# Fitting an Antibody to an Acidic, Helical Surface

A surface crowded with carboxylates poses a chemical problem. Aspartate and glutamate are comfortable in water, so a binder that covers them must replace the hydrogen bonds they lose, while also fitting the nonpolar side chains between them. Our example is a largely helical site on an ArsR/SmtB family transcription factor from Lactobacillales.

Target sequence: MSQDNKLIDDDRLLQKVQKIFHILSNETRLRIILSLDEQEMNVRQLEEAVGLSQSAISHQLAILRECDLVNSEKIGKTRVYRLSDDHVRGMIDTLVIHSQEQDQQE

Starting antibody Fv: VH: QVQLKESGPGILQPSQTLSLTCSFSGFSPLSNVLGRSWIRQPSGKGLEWLAHINPIDLKYYNPSLKSRLKISKDTSNNQVFLKITSVDTADTATYYCVQSKVSYWGQGTSVTVSS VL: DIVLTQSPGSLAVSLGQRATISCRASESLRTDSLDNLHWYQQKPGQPPKLLIYRASTRISGIPDRFSGSGSRTDFTLTINPVEADDVATYYCQQDYNRLETFGAGTKLEIK

In silico complex, binder last:
């Protein structure tokens, strides 16, 4: 009863976390995320930053939006994408900073 | 490992144009999605942010210096450039290249504008 | 432009004591849940080194004796206890908007 519900909730949380890591392990999606961490962008700007076609970028944005890693807003006649919230931005920034390796003293 | 190296003229005279180059390596897959900044520091003084350029060629400048600054990049050669026109002795400083959102700074290049 | 005012300009502290450095912003640096203020340490002849990210997050390898606190406009860097290796100049920096600024710096000395 209570134990079964806790196990189901634990499994669901673990699967959600695993899915986020799986989504972010793809180089194209990671490049999109890092670009949006730098600033919000429309699809054309993401094409320029990532170096892929509009259709490829739009497909990856759909995947990222479904997982609530990015969201979008229509501003005038263009759709602008951004990281969903400060939790996502904080996670990405921490990973980038943690991953930095400086070898300034050879 | 990420490496950032600044280069410049060392010494120049007032009214000349200062040209700086930042070369970077060791982070090639992400070099096209991270921005770069120039920051300077006169000897014994504080840090002053000068300019930033992002991967989509959007450029941001310190407002007090904007009319004299030009930042640009060469993505294929992993280089970022800064030009400062009409230099004077107040532009004497160490100039740093910095990778956006990370703690990595180059070692800096010393520039002296001799009067 | 967002002005960052650090105080004091210089500070002399005995070994083993607490050092407190203040940074005040001319406007709030907070987005949703994050304060966009960072602390750097600079030793003579070296480039600045990031100590604290977003007000209170220590960078990997930074000792626990360094801590950051505050939010919105008022921020503090605390070094406790101060050790000889901490002699340096400390800067706060904001990246809340595209026009980054630094505080004027606080020079820490051992008395």
């Amino acid at each position: 009863m209570s134990q079964d519900n806790k196990l189901i909730d634990d499994d669901r949380l673990l699967q959600k976390v695993q899915k986020i890591f799986h989504i972010l392990s793809n180089e194209t999606r990671l490049r999109i995320i890092l670009s949006l961490d730098e600033q919000e962008m429309n699809v054309r700007q993401l094409e320029e930053a990532v170096g892929l076609s509009q259709s490829a970028i739009s497909h990856q944005l759909a995947i990222l939006r479904e997982c609530d890693l990015v969201n979008s807003e229509k501003i005038g006649k263009t759709r602008v994408y951004r990281l969903s919230d400060d939790h996502v931005r904080g996670m990405i920034d921490t990973l980038v900073i943690h991953s930095q390796e400086q070898d300034q003293q050879e | 490992q990420v490496q950032l190296k600044e280069s410049g003229p060392g010494i120049l005279q007032p009214s000349q144009t200062l040209s700086l180059t930042c070369s970077f390596s060791g982070f090639s897959p992400l070099s096209n999605v991270l921005g770069r900044s120039w920051i300077r520091q006169p000897s014994g003084k504080g840090l002053e942010w000068l300019a930033h350029i992002n991967p989509i060629d959007l450029k941001y400048y310190n407002p007090s210096l904007k009319s004299r600054l030009k930042i640009s990049k060469d993505t294929s050669n992993n280089q970022v450039f800064l030009k400062i026109t009409s230099v004077d002795t107040a532009d004497t400083a160490t100039y740093y290249c910095v990778q956006s959102k990370v703690s990595y700074w180059g070692q800096g290049t010393s520039v002296t504008v001799s009067s | 432009d967002i002005v960052l005012t650090q105080s004091p300009g210089s500070l002399a502290v005995s070994l083993g004591q607490r050092a407190t450095i203040s940074c005040r912003a001319s406007e709030s640096l907070r987005t949703d849940s994050l304060d966009n203020l960072h602390w750097y340490q600079q030793k003579p002849g070296q480039p600045p080194k990031l100590l604290i990210y977003r007000a209170s997050t220590r960078i990997s390898g930074i000792p626990d004796r360094f801590s950051g606190s505050g939010s919105r406009t008022d921020f503090t860097l605390t070094i406790n206890p101060v050790e000889a290796d901490d002699v340096a100049t400390y800067y706060c920096q904001q990246d809340y908007n595209r026009l980054e600024t630094f505080g004027a710096g606080t020079k820490l000395e051992i008395k």

HC and LC denote the binder's heavy and light chains, and numbering runs sequentially along each chain, without an antibody numbering scheme. All structures here are computed, and every statement about binding rests on those models, not on measurement.

At the outset, the HC loops lie against target Leu34, Glu38 and their neighbours, while the LC meets target Asp86, Asp93 and Ile97. Each step is made on, and compared with, the parent sequence, meaning the best design so far.

## 1. HC Leu58Thr

HC Leu58Thr leaves predicted binding about the same. In CDR-H2, the leucine rests against target Gln39, whereas threonine hydrogen-bonds to it, and HC Ile56 now also touches that glutamine. A hydroxyl suits an amide partner, but the exchange appears to be an even one. The parent sequence is unchanged.

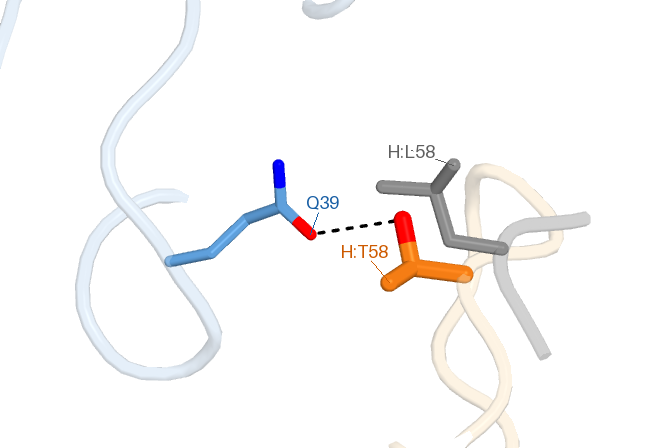
HC Leu58Thr beside target Gln39, with the old side chain in gray, the new one in orange and the target in blue. Throughout, dashed lines are the polar contacts of just the one model drawn; some don't hold up in repeat predictions, and the text doesn't count them.

## 2. HC Phe27Asn

HC Phe27Asn is predicted to be neutral. Neither side chain at this CDR-H1 position makes lasting contact with the target. Elsewhere, contacts with target Val96 and Glu101 appear while others with target Leu34 and Gln39 disappear, perhaps cancelling out. Phenylalanine stays.

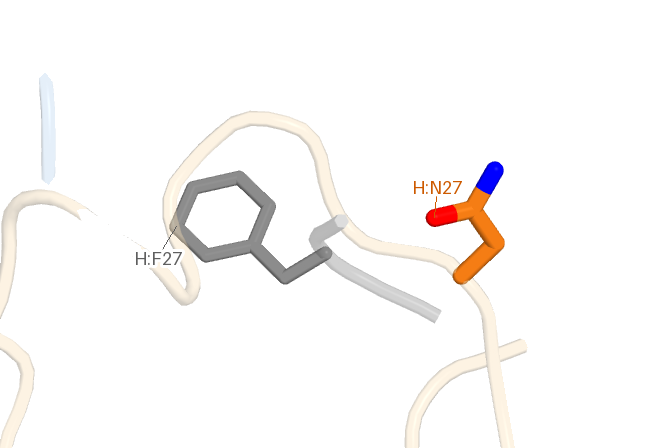
HC Phe27Asn, with the old binder laid onto the new pose and no target residue near enough to draw.

## 3. HC Gly35Lys

With HC Gly35Lys, predicted binding is weaker. The CDR-H1 glycine just grazes target Glu38, so a positive charge might seem attractive here, yet the variant cannot be placed reliably on the target. There may simply be too little room for a long side chain. Glycine is retained.

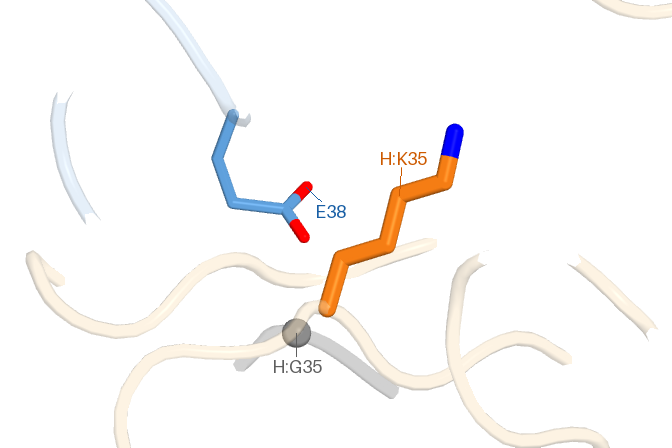
HC Gly35Lys near target Glu38.

## 4. LC Ile59Leu

LC Ile59Leu makes no appreciable difference in the prediction. Both isomers lie against target Ile97 from CDR-L2, and leucine also reaches target Glu101, while LC Arg98 loses touch with target Gln39. This hydrophobic contact seems to tolerate either shape, and the parent sequence keeps isoleucine.

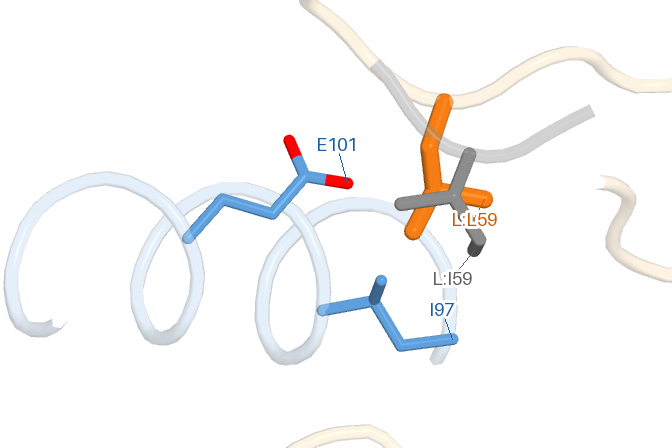
LC Ile59Leu with target Ile97 and Glu101.

## 5. HC Gly35Met

HC Gly35Met comes out far behind in the prediction and is discarded. The light touch on target Glu38 again gives way to an uncertain binding arrangement. Since both a charged and an uncharged long side chain fare poorly, bulk is the likelier shared cause, although the backbone may also need glycine's flexibility.

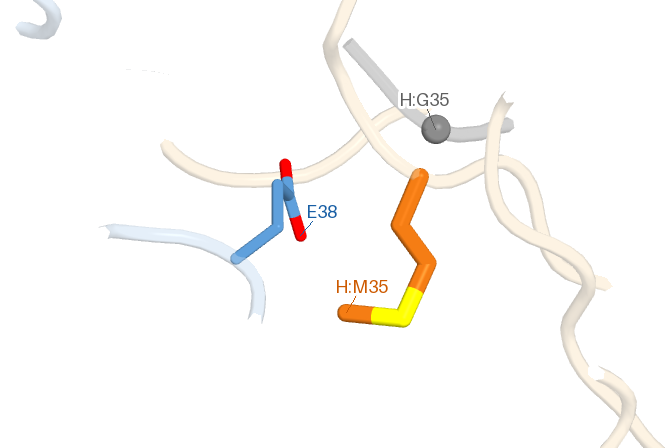
HC Gly35Met near target Glu38.

## 6. HC Ile56Leu

HC Ile56Leu is expected to hurt binding. The CDR-H2 isoleucine nestles among target Met41, Gln45, Glu48 and Ala49, and with leucine no dependable model of the complex emerges. The two residues differ only in where they branch, which suggests that shape matters here beyond hydrophobicity. Isoleucine remains.

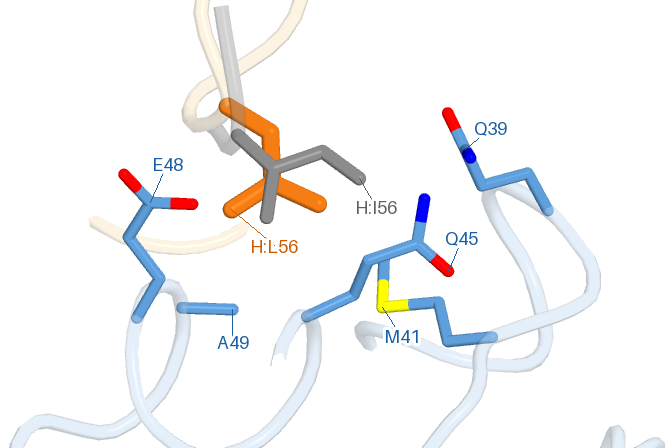
HC Ile56Leu among target Gln39, Met41, Gln45, Glu48 and Ala49.

## 7. LC Tyr53Arg

LC Tyr53Arg is predicted to be strongly deleterious. This framework tyrosine hydrogen-bonds to target Asp93 and packs against both it and target Ile97. Arginine could in principle pair with the aspartate, but the variant finds no convincing placement. Positive charge apparently cannot replace a ring and hydroxyl that serve nonpolar and polar partners together. Tyrosine is kept.

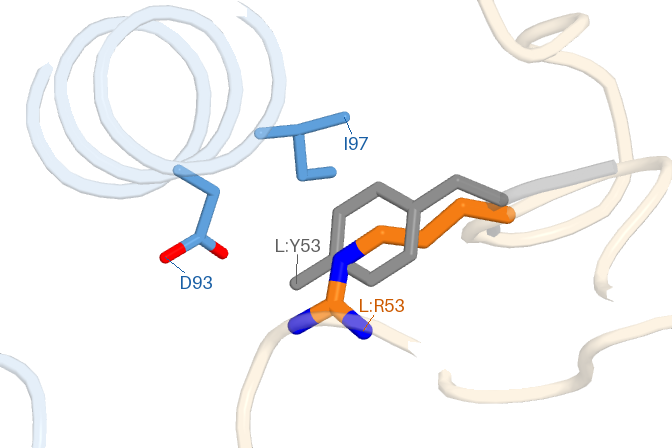
LC Tyr53Arg with target Asp93 and Ile97.

## 8. HC Leu58Thr with LC Asp32Glu/Ser33Ile

Combining HC Leu58Thr with LC Asp32Glu/Ser33Ile makes predicted binding stronger, and all three substitutions enter the parent sequence. HC Thr58 again hydrogen-bonds to target Gln39. In CDR-L1, LC positions 32 and 33 keep their backbone hydrogen bonds to target Asp86. The longer LC Glu32 also bonds to that residue's backbone and packs against target Asp85, despite the like charges, while LC Ile33 adds packing on target Asp86 and His87.

Because the threonine is neutral alone, the closer CDR-L1 fit is a plausible explanation, but neither LC substitution can be credited individually.

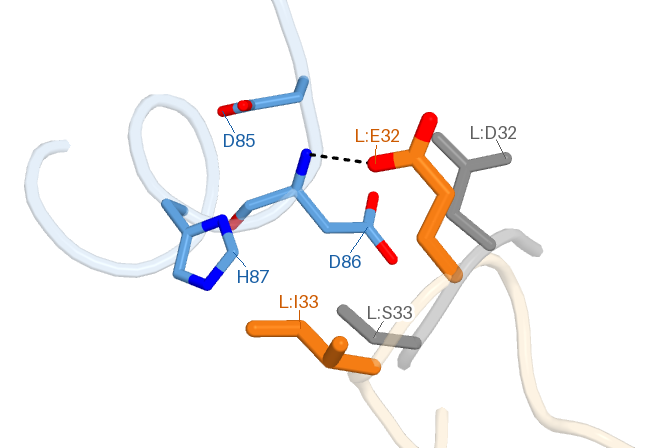
LC Asp32Glu/Ser33Ile against target Asp85, Asp86 and His87.

## 9. LC Leu34Phe

LC Leu34Phe weakens predicted binding and is not kept. The ring still touches target Asp86 and extends to target Gly90, and HC Val102 gains contact with target Ile97. However, the backbone hydrogen bond from LC position 34 to target Asp86 is lost. The larger side chain probably shifts the loop, and extra packing does not repay the cost.

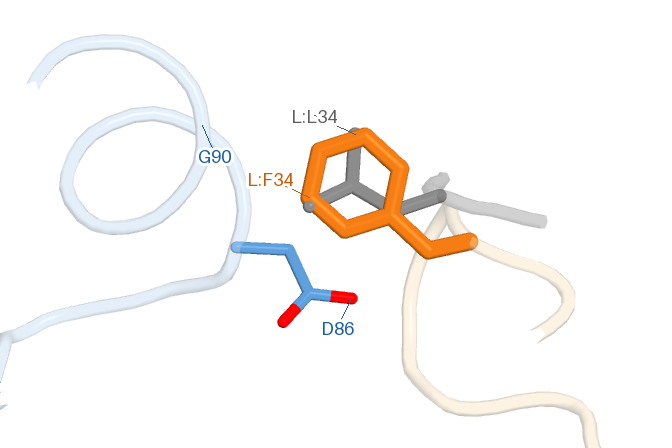
LC Leu34Phe with target Asp86 and Gly90.

## 10. HC Tyr104Phe

HC Tyr104Phe is expected neither to help nor to hurt. In the current parent sequence, this CDR-H3 tyrosine hydrogen-bonds to the backbone of target Gln100 and packs against target Gln100 and Gln104. Phenylalanine keeps only the Gln104 contact, so the hydroxyl seems to contribute little, perhaps because water serves as well. With nothing gained, tyrosine stays.

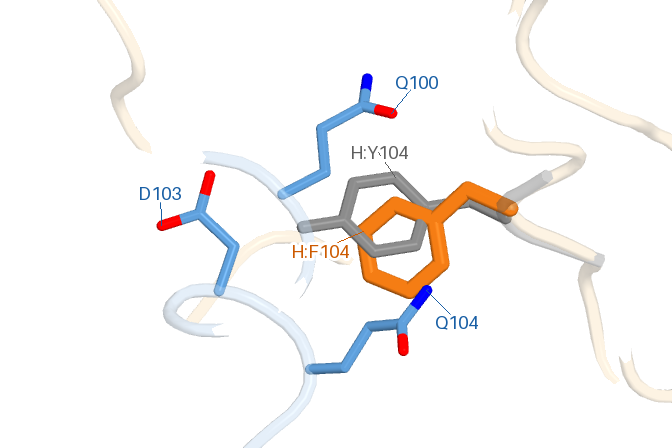
HC Tyr104Phe near target Gln100, Asp103 and Gln104.

## 11. HC Pro29Tyr

For HC Pro29Tyr, the prediction is essentially a tie. The CDR-H1 proline only brushes target Arg31, while tyrosine leans on target Glu27. A ring against a charged side chain apparently offers little, and the substitution is not adopted.

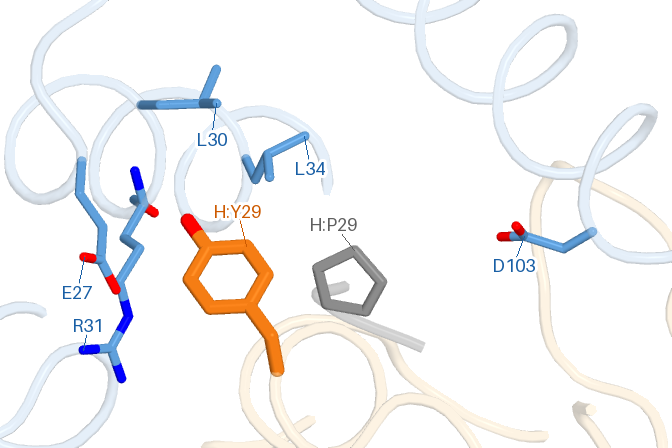
HC Pro29Tyr near target Glu27, Leu30, Arg31, Leu34 and Asp103.

## 12. HC Pro29Ser

HC Pro29Ser comes out ahead in the prediction and joins the parent sequence. In place of proline's faint contact with target Arg31, serine hydrogen-bonds to target Glu27. A short hydroxyl may meet this carboxylate better than tyrosine does. The pose also adjusts: the HC Val102 backbone bonds to target Gln100, and LC Ile59 leaves target Glu101, so the benefit need not be purely local.

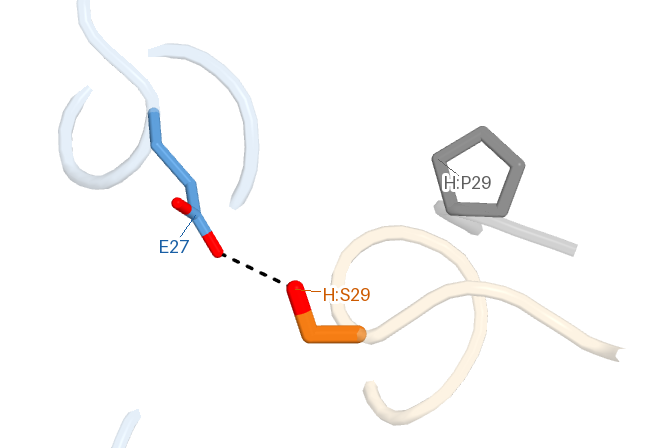
HC Pro29Ser with target Glu27, the old binder laid onto the new pose.

## 13. HC Ser31Ile

HC Ser31Ile is predicted to be beneficial and is carried forward. The CDR-H1 serine has no stable partner on the target, and isoleucine only skims target Val96 and Gln100. Meanwhile, the HC Val102 backbone bond to target Gln100 disappears. A little nonpolar burial may help, but these contacts do not really explain the gain.

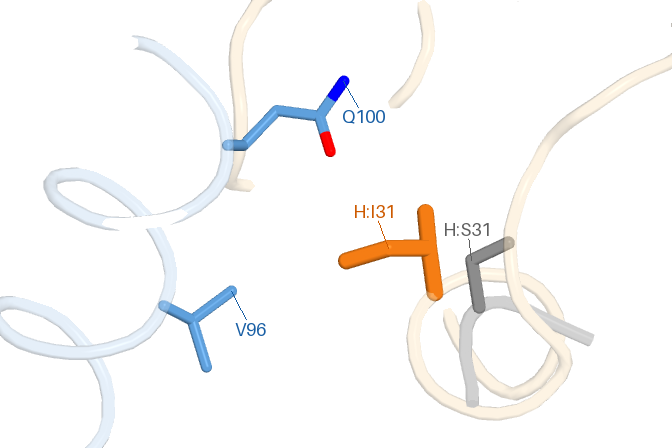
HC Ser31Ile near target Val96 and Gln100.

## 14. LC Glu32Pro/Leu34Ala/Ser60Leu

Predicted binding is much weaker with LC Glu32Pro/Leu34Ala/Ser60Leu, so the parent sequence stands. LC Pro32, which has no backbone NH to donate, makes only glancing contact with target Asp86 and His87, and LC Ala34 has no consistent contact. LC Thr31 and Ile33 also lose their hydrogen bonds to target Asp86.

In CDR-L2, LC Leu60 keeps the backbone bond to target Glu101 and adds packing on target Glu101 and Gln105. The loss of the CDR-L1 network is the likely cause, though the substitutions cannot be judged separately.

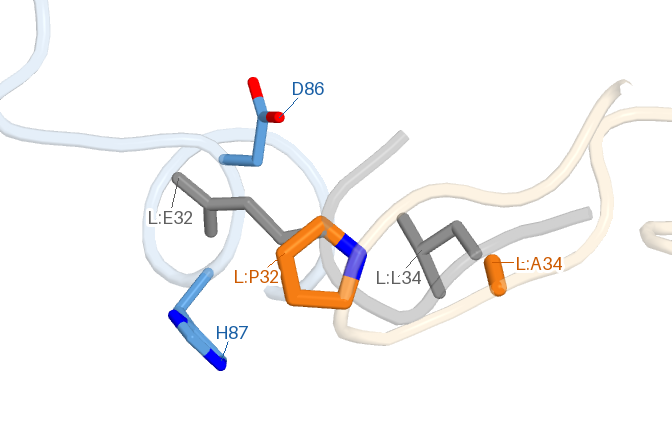
LC Glu32Pro/Leu34Ala near target Asp86 and His87, the old binder laid onto the new pose.

## 15. HC Asn54Asp with LC Ile33Val/Leu34Phe

HC Asn54Asp together with LC Ile33Val/Leu34Phe is expected to hurt badly, and none is retained. HC Asn54 packs on target Glu38 and hydrogen-bonds to target Gln39, whereas aspartate loses both contacts and sets a negative charge beside that glutamate. LC Val33 preserves isoleucine's contacts, but LC Phe34 again forfeits the backbone bond to target Asp86. The phenylalanine is already unfavorable alone, and charge repulsion plausibly adds to the penalty.

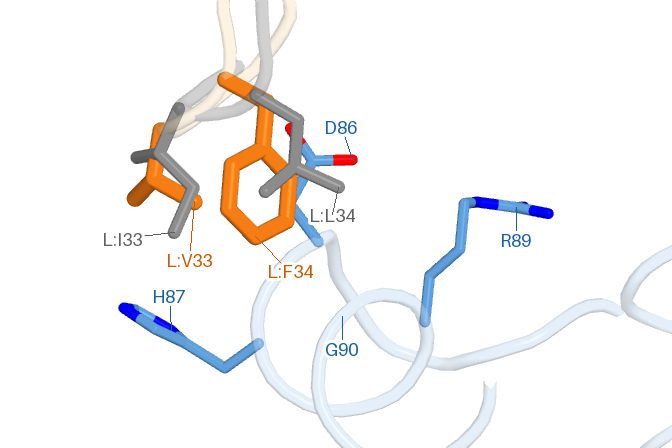
LC Ile33Val/Leu34Phe with target Asp86, His87, Arg89 and Gly90.

## What this target asks of a binder

The best design comes from step 13 and carries HC Pro29Ser/Ser31Ile/Leu58Thr and LC Asp32Glu/Ser33Ile. Its predicted binding is much stronger than the starting antibody's, with moderate confidence in the modelled interface.

Final sequence: VH: QVQLKESGPGILQPSQTLSLTCSFSGFSSLINVLGRSWIRQPSGKGLEWLAHINPIDTKYYNPSLKSRLKISKDTSNNQVFLKITSVDTADTATYYCVQSKVSYWGQGTSVTVSS VL: DIVLTQSPGSLAVSLGQRATISCRASESLRTEILDNLHWYQQKPGQPPKLLIYRASTRISGIPDRFSGSGSRTDFTLTINPVEADDVATYYCQQDYNRLETFGAGTKLEIK

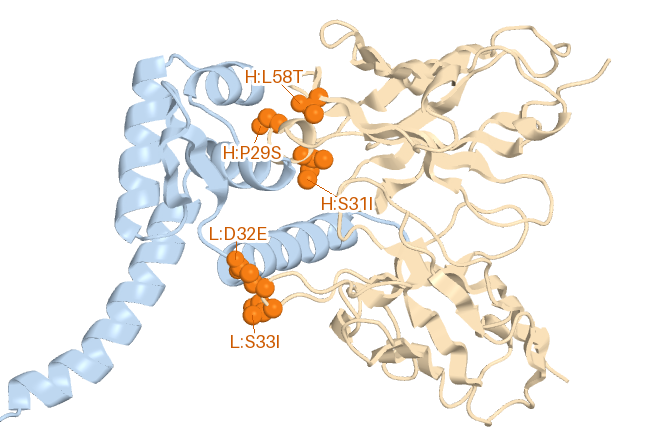
The whole final complex, with the target in pale blue, the binder in pale orange and side chains that differ from the start as orange spheres.

The predictions favor well-placed hydrogen bonds to the target's carboxylates. Target Asp86 is held by LC Thr31 and the backbone of LC residues 32 to 34, where glutamate, isoleucine and leucine form the preferred set. Target Asp93 takes a hydrogen bond from LC Tyr53 and salt bridges from LC Arg54 and HC Lys101. Target Glu38 is met by HC His52 and the backbone of HC Gly35, with neutral HC Asn54 alongside.

Nonpolar packing completes the fit, with HC Leu30, Val33 and Leu34 on target Leu34, the LC Tyr53 ring on target Ile97, and β-branched HC Ile56 near target Met41 and Ala49. At the edge, the models prefer serine at HC 29 and isoleucine at HC 31, although neither makes a firm contact in the final model.

The predictions argue against long side chains at HC 35, leucine at HC 56, arginine at LC 53, a ring at LC 34 and, less certainly, an acid at HC 54 or proline at LC 32. Even on this acidic surface, they favor preserving shape and backbone hydrogen bonds over simply adding positive charge.